The target is the ATP-binding protein of a phosphonate ABC transporter from Enterobacterales. Its binding site is a largely hydrophobic groove between β-strands, bordered by helices and loops. A 63-residue minibinder lays its own strand in this groove, hydrogen bonding to the target's backbone on both sides, while its two helices cover the adjacent surface.

Target sequence: MGTPQDVSKLSGRALNAWRSQCGMIFQDFCLVPRLDVLTNVLLGRLSQTSTLKSLFKVFPDADRARAISLLEWMNMLPHALQRAENLSGGQMQRVAICRALMQNPGILLADEPVASLDPKNTQRIMNVLREISEQGISVMVNLHSVELVREYCTRVIGVAKGKIIFDDHPTQLNQDILHRLYGDEISQLH

Starting binder sequence: PSKEEREKQKEYYKLMLELLERVDDTRRNKGIGEITAVIPLGGDSDEDEEVIHGAFKYFGRLL

Modelled complex:
Amino acid sequence: MGTPQDVSKLSGRALNAWRSQCGMIFQDFCLVPRLDVLTNVLLGRLSQTSTLKSLFKVFPDADRARAISLLEWMNMLPHALQRAENLSGGQMQRVAICRALMQNPGILLADEPVASLDPKNTQRIMNVLREISEQGISVMVNLHSVELVREYCTRVIGVAKGKIIFDDHPTQLNQDILHRLYGDEISQLH
Amino acid sequence: PSKEEREKQKEYYKLMLELLERVDDTRRNKGIGEITAVIPLGGDSDEDEEVIHGAFKYFGRLL
Repeated sequence: MGTPQDVSKLSGRALNAWRSQCGMIFQDFCLVPRLDVLTNVLLGRLSQTSTLKSLFKVFPDADRARAISLLEWMNMLPHALQRAENLSGGQMQRVAICRALMQNPGILLADEPVASLDPKNTQRIMNVLREISEQGISVMVNLHSVELVREYCTRVIGVAKGKIIFDDHPTQLNQDILHRLYGDEISQLH
Repeated sequence: PSKEEREKQKEYYKLMLELLERVDDTRRNKGIGEITAVIPLGGDSDEDEEVIHGAFKYFGRLL
């Protein structure tokens, strides 16, 4: 009945729209270590599954201009010709963000984007995600910290027992979700 | 390939489809300035983390 290939076929036209409208940030950055920063960002115009075969393609001047603009915005332009392997984790994540934005996406997915970062770089990356959202891009993040959710996010989807049990603004999280999960015990706390 | 593993995979796919639908709804209704967090809120967070991470990995690999 349902196979992985069936999901791909179900999403035929929707899958193409998804690929053109979505960017992705990974916990492990997924940069090409031996390529420079600018080239890594330019690869965001190409499918990740065909990166090796796409290295021979010529990037248009408009793509290079956009990559430079993004790097300048992220304060990474001085590093444009450095190899990605020589960057810190926080710098790598900023380059990965620039790469994801090359597709001019409407949605940005970030899977544990700060899990490997120290507190200073965590704050920096979350502030960047906020700036991205303020430009009209819908940002969706997998986070483990309720504190980060309350500080940076405008919507929280809570998953419990394999189901979505909460979908509201973070300000509703303390009262609504605590009653649903911990119920009478939380209401008895003074 | 146990029966329990197949059921988890099926649950992954169902949750991924639900998340996709909610993401699309969010774009139409709340596009500007929106950051949506997905977090585990259950007492047994290992299963909930598996569902969330599995869904994100699935959609990320579609790119």

All structures and binding effects here are computed, so experiments might show something different. Each step is compared with the reference, the best design so far, which at first is the starting binder.

## Step 1: Leu41 to Pro, Leu62 to Val

Replacing Leu41 with Pro and Leu62 with Val reduces predicted binding, and neither replacement is kept. Leu41, in the loop after the binder's strand, rests against the target's Gly158, Ile165 and Ile177 and shares a backbone hydrogen bond with Val159. Proline, which has no backbone NH, loses that bond and only grazes the surface. In the second helix, Val62 gives up the leucine's contacts with target Leu15 and Arg19. Either loss could explain the result.

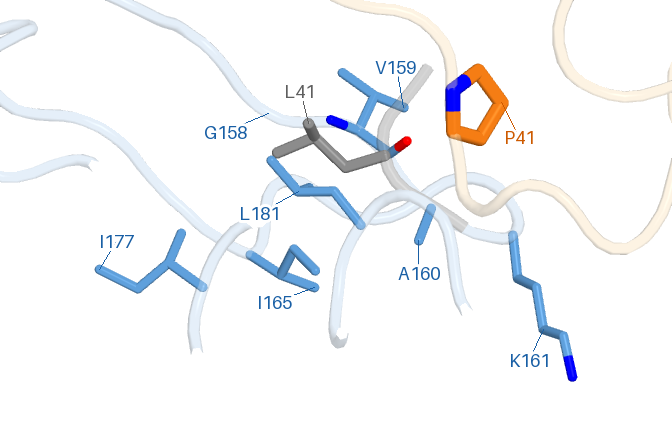
Leu41 to Pro, with the old side chain in gray, the new one in orange and target residues, including Val159, Ile165 and Ile177, in blue. Throughout, dashed lines are the polar contacts of just the one model drawn; a bond that most other predictions lack is treated as absent in the text.

## Step 2: Arg22 to His

With Arg22 to His, predicted binding is unchanged and the reference stays. This first-helix arginine forms a salt bridge with target Asp167 but also lies near the positive Arg155. Histidine loses the bridge and leans on Arg155, so an attraction and a repulsion may disappear together.

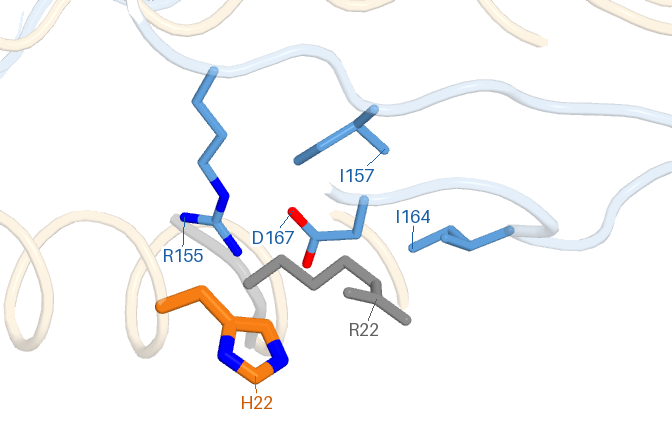
Arg22 to His beside target Arg155, Ile157, Ile164 and Asp167.

## Step 3: Ile35 to His

Ile35 to His scores level with the reference and is not adopted. Ile35 points from the binder's strand into a pocket lined by target Leu129, Arg130, Val139, Val141 and Cys153. Histidine keeps these contacts, reaches Ser133 and Tyr152, and hydrogen bonds to the Tyr152 backbone. The cost of burying a polar ring may offset these additions.

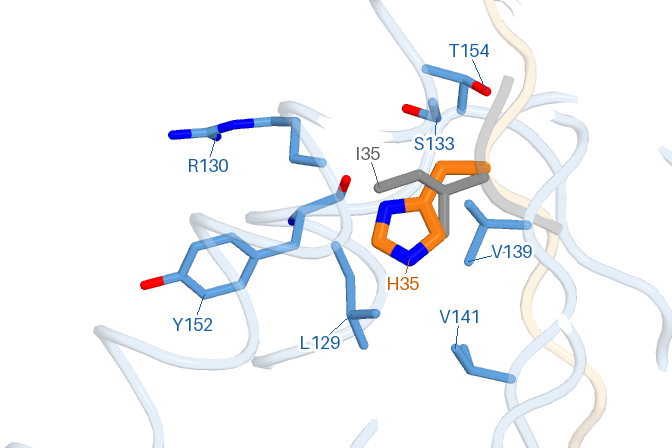
Ile35 to His among target Leu129, Ser133, Val139 and Tyr152.

## Step 4: Leu41 to Ile

Leu41 to Ile is expected neither to help nor to hurt, so leucine remains. Isoleucine preserves the backbone bond to target Val159 and the contacts with Gly158 and Ile165, trading Ile177 for Leu181. This patch appears to accept either aliphatic shape.

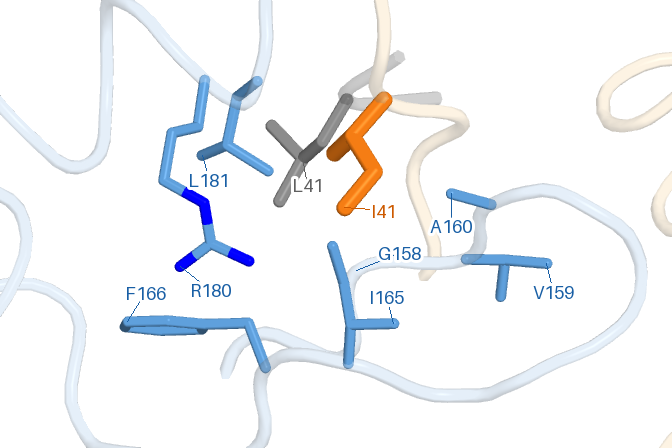
Leu41 to Ile near target Gly158, Val159, Ile165 and Leu181.

## Step 5: Ile32 to Met, Asp48 to Asn

Together, Ile32 to Met and Asp48 to Asn leave predicted binding unchanged, and both are set aside. Loop residue Ile32 only brushes the target, and methionine finds no lasting contact. In the second helix, Asn48 retains the aspartate's hydrogen bond to the backbone of target Lys161 and its contact with Ala160, though not with Val159. The negative charge therefore seems dispensable.

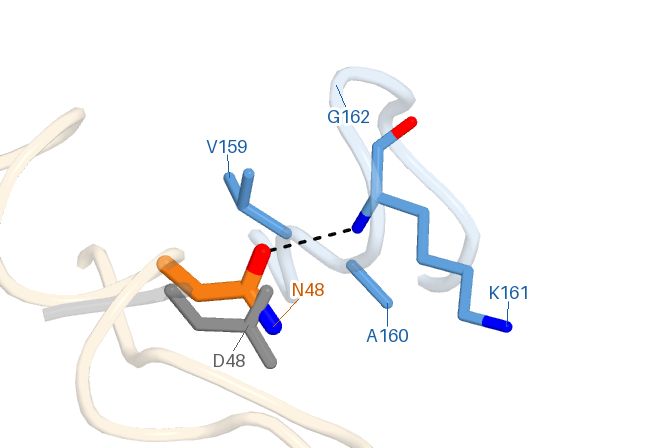
Asp48 to Asn beside target Val159, Ala160, Lys161 and Gly162.

## Step 6: Ala37 to Arg, Asp48 to Glu

The combination of Ala37 to Arg and Asp48 to Glu is predicted to destabilize the complex and is dropped. Ala37, on the strand, fits against target Val149 and Cys153. Arginine makes new hydrogen bonds to target Asn142 and Leu143, but binder Val38 loses its backbone bond to target Val141, suggesting that the long side chain disturbs strand pairing. Meanwhile, Glu48 holds none of the aspartate's contacts, and binder Ile52 parts from target Asn142 and Val159. The effects of the two replacements cannot be separated.

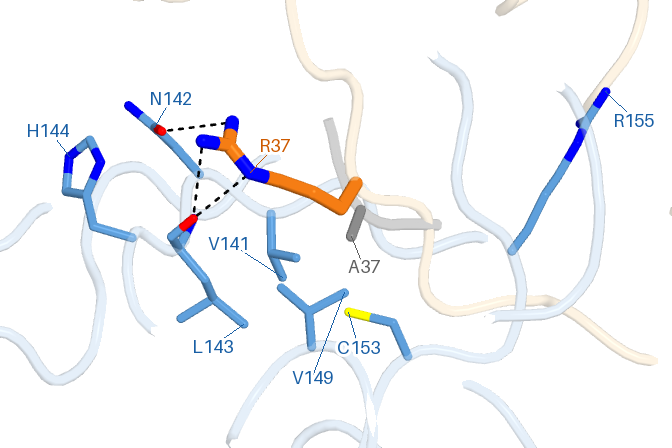
Ala37 to Arg among target Val141, Asn142, Leu143 and Val149.

## Step 7: Ile35 to Trp

Ile35 to Trp underperforms in silico, leaving the reference in place. Tryptophan keeps the pocket contacts and backbone bonds and extends to target Met126 and Tyr152, while the distant binder Leu63 loses touch with target Cys22. The local contacts do not explain the decline, though the double ring may be too bulky to fit without strain.

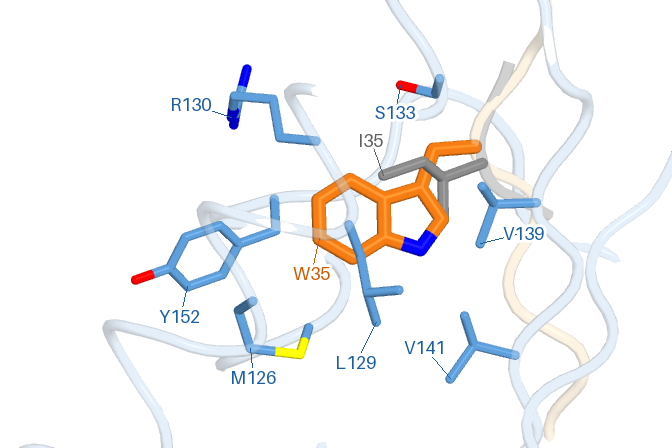
Ile35 to Trp among target Met126, Leu129, Arg130 and Tyr152.

## Step 8: Thr36 to Val, Leu63 to Gln

Predicted binding holds steady with Thr36 to Val and Leu63 to Gln, and neither is carried forward. Valine, similar in shape to threonine, maintains the strand's backbone bonds to target Val139 and Val141 and adds contact with Met140. At the binder's C-terminus, glutamine loses the leucine's hold on target Arg19, Cys22, Gly23 and Met24. Either the terminal contact matters little or the two effects cancel.

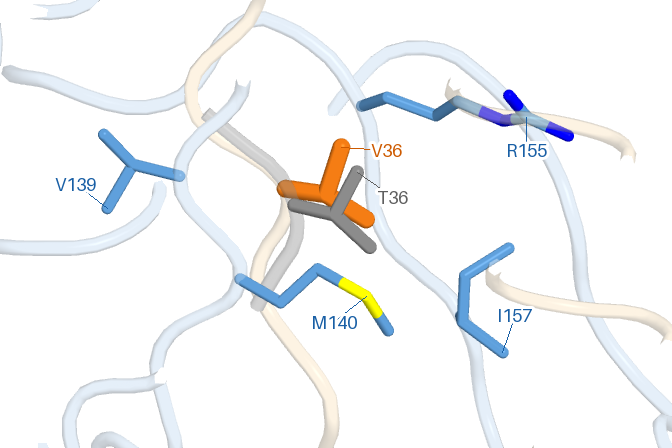
Thr36 to Val beside target Val139, Met140, Arg155 and Ile157.

## Step 9: Leu19 to Ile, Arg22 to Val

The variant with Leu19 to Ile and Arg22 to Val scores about the same as the reference, which stands. In the first helix, Ile19 still meets target Met140 but no longer Ile157. Val22 lies against target Arg155, shedding both the salt bridge to Asp167 and the nearby repulsion, much as histidine does.

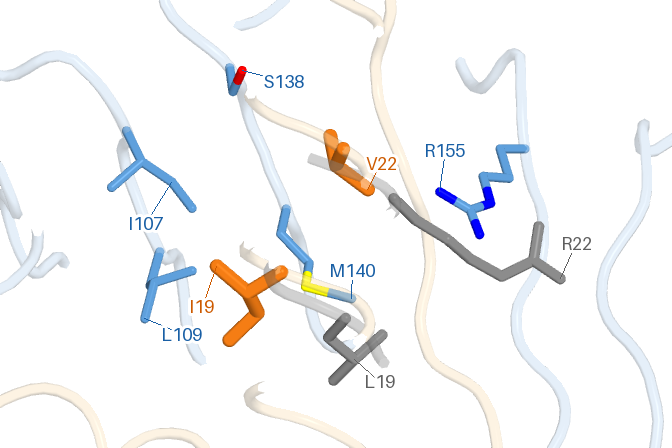
Leu19 to Ile and Arg22 to Val near target Leu109, Met140 and Arg155, with the old binder overlaid on the new pose.

## Step 10: Lys14 to Arg, Ile35 to Phe

With Lys14 to Arg and Ile35 to Phe, predicted binding is improved, and this design becomes the reference. Position 14, in the first helix, has no stable target contact with either side chain. Phe35 retains the isoleucine's interactions and adds target Met126 and Tyr152, while binder Val38 gains contact with target Ile157. Tryptophan reaches the same pocket residues yet fares worse, so the smaller ring may simply fit more comfortably. Phe35 is the likelier contributor, but it is not tested apart from Arg14.

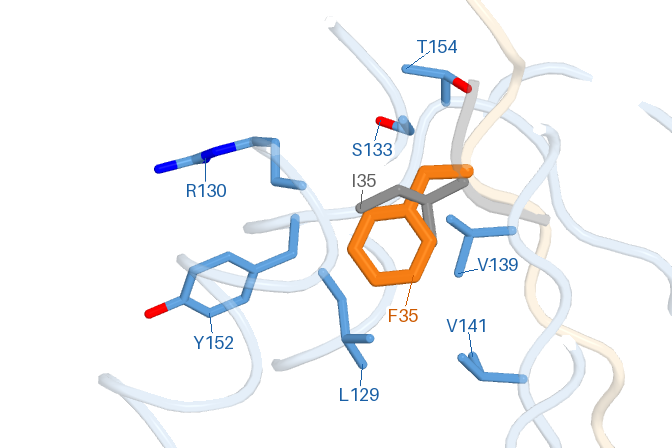
Ile35 to Phe among target Leu129, Arg130, Val141 and Tyr152.

## Step 11: Phe35 to Tyr

Phe35 to Tyr performs on a par with the new reference in silico, and phenylalanine stays. The tyrosine ring occupies the same pocket, with its hydroxyl bonding to the backbone of target Met126 in place of the earlier nonpolar contact. That bond may only repay the cost of taking the hydroxyl out of water.

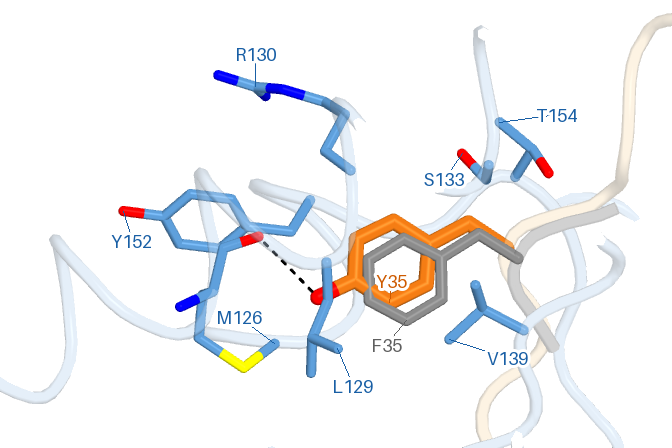
Phe35 to Tyr among target Met126, Leu129, Arg130 and Tyr152.

## Step 12: Phe35 to Leu

Predicted binding is unchanged by Phe35 to Leu, which is not kept. Leucine falls short of target Met126 but touches the rest of the pocket, including Tyr152. Small gains appear elsewhere, such as a hydrogen bond from binder His53 to target Glu112. Neither an aromatic ring nor contact with Met126 seems essential.

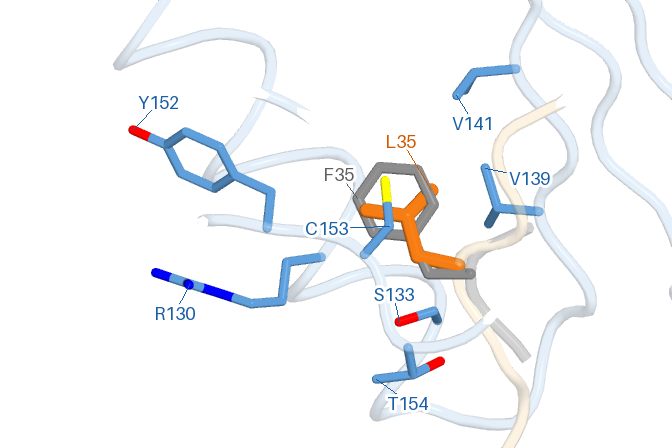
Phe35 to Leu among target Val139, Val141, Tyr152 and Cys153.

## Step 13: Leu19 to Val

Leu19 to Val outperforms the reference in silico and is carried forward. In the outgoing reference, Leu19 faces target Trp18, Leu109 and Met140. With valine the binder shifts, and this position sits against Met140, Ile157 and Ile164. Along the same helix, binder Leu15, Leu17 and Glu18 pick up target Val159, Trp18 and Ile164, respectively. Some interactions are lost, including the backbone bond between binder Gly33 and target Ser133.

The shorter side chain plausibly lets the helix settle better on the target's sheet. Isoleucine, branched like valine but larger, brings no gain in step 9, although it is tested there in a different background and alongside another replacement.

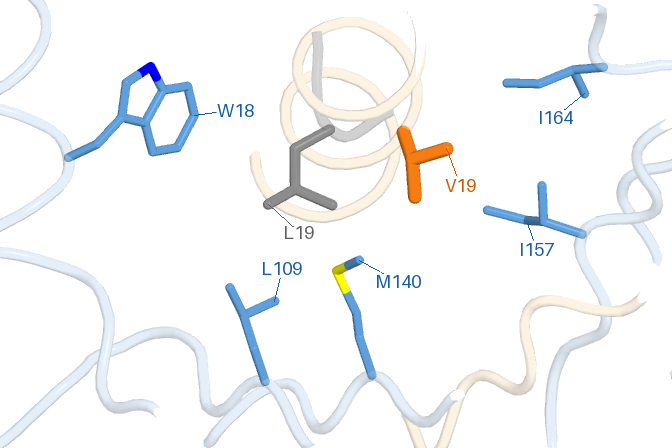
Leu19 to Val with target Trp18, Leu109, Met140, Ile157 and Ile164.

## Step 14: Gly33 to Ser

Gly33 to Ser is predicted to stabilize the complex and joins the reference. In the loop leading into the binder's strand, glycine now makes only glancing contact. Serine hydrogen bonds to the backbone of target Gly136 and nestles against Gly136 and Ile137, which probably anchors a loose segment. Elsewhere, binder Leu20, Arg27 and His53 gain close contacts with target Leu109, Ile107 and Asp111, respectively.

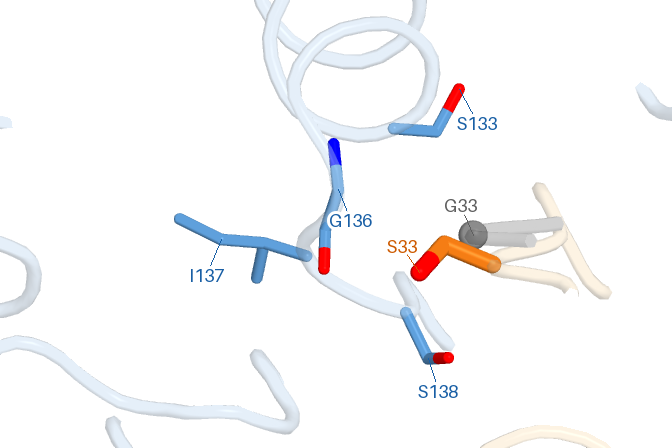
Gly33 to Ser beside target Ser133, Gly136, Ile137 and Ser138.

## Step 15: Lys10 to Glu, Glu34 to Thr

Lys10 to Glu with Glu34 to Thr scores level with the reference, so neither is retained. Position 10, in the first helix, does not engage the target with either charge. At the start of the strand, Thr34 loses the glutamate's salt bridge to target Arg155 but still touches that residue, keeps the backbone pairing with Val139 and adds a bond from its backbone to Ser138. The salt bridge appears replaceable.

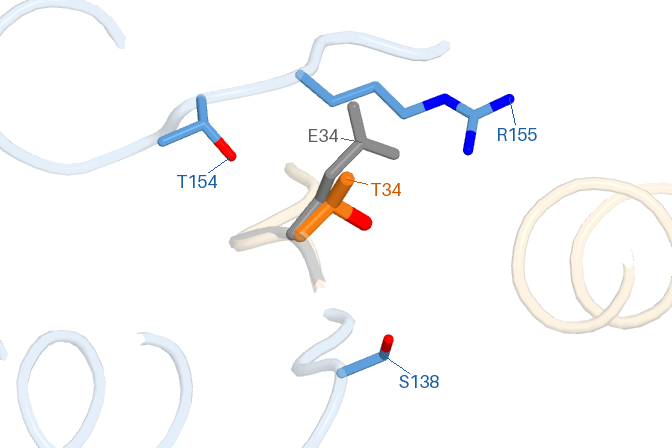
Glu34 to Thr beside target Ser138, Thr154 and Arg155.

## The resulting design and what the target favors

The best design is the one from step 14, carrying Lys14 to Arg, Leu19 to Val, Gly33 to Ser and Ile35 to Phe. It scores far above the starting binder, and its interface is modelled with confidence.

Final binder sequence: PSKEEREKQKEYYRLMLEVLERVDDTRRNKGISEFTAVIPLGGDSDEDEEVIHGAFKYFGRLL

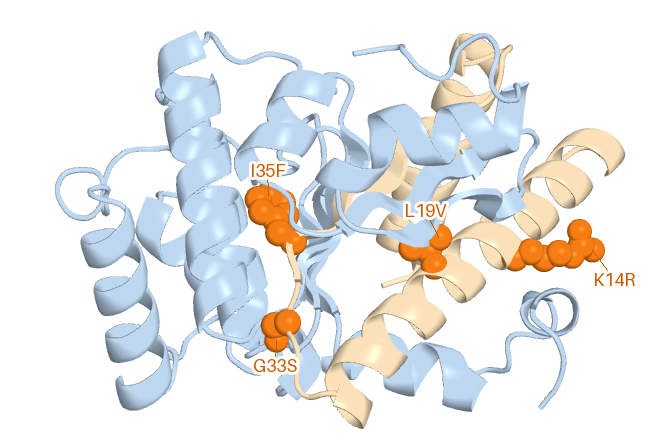
The final complex, with the target in pale blue, the binder in pale orange and the side chains that differ from the start as orange spheres.

The predictions favor a binder whose residues 34 to 41 keep their backbone pairing with both sides of the groove, along target Val139 to Val141 and Thr154 to Val159. Binder position 35 does best with a sizeable, mostly hydrophobic side chain: Phe, Tyr and Leu are comparable, all in the presence of Arg14. A small Ala suits position 37, Leu or Ile suits 41, and Ser at 33 offers a hydrogen bond to the neighboring target loop.

On the binder's helices, the predictions favor a compact Val at 19, facing the hydrophobic surface around target Met140, and accept Asp or Asn at 48 to bond with the backbone of target Lys161. Binder Leu20, Ile52 and Phe56 also cover the target's sheet, and His53 bonds to target Asp111, although none of these is varied. The salt bridges from binder positions 22 and 34 appear optional.

The clearest thing to avoid is Trp at 35. Pro at 41 with Val at 62, and Arg at 37 with Glu at 48, are also expected to hurt. These are tested only as pairs, but each pair costs a backbone hydrogen bond to the target, which argues for preserving strand pairing before adding side-chain contacts.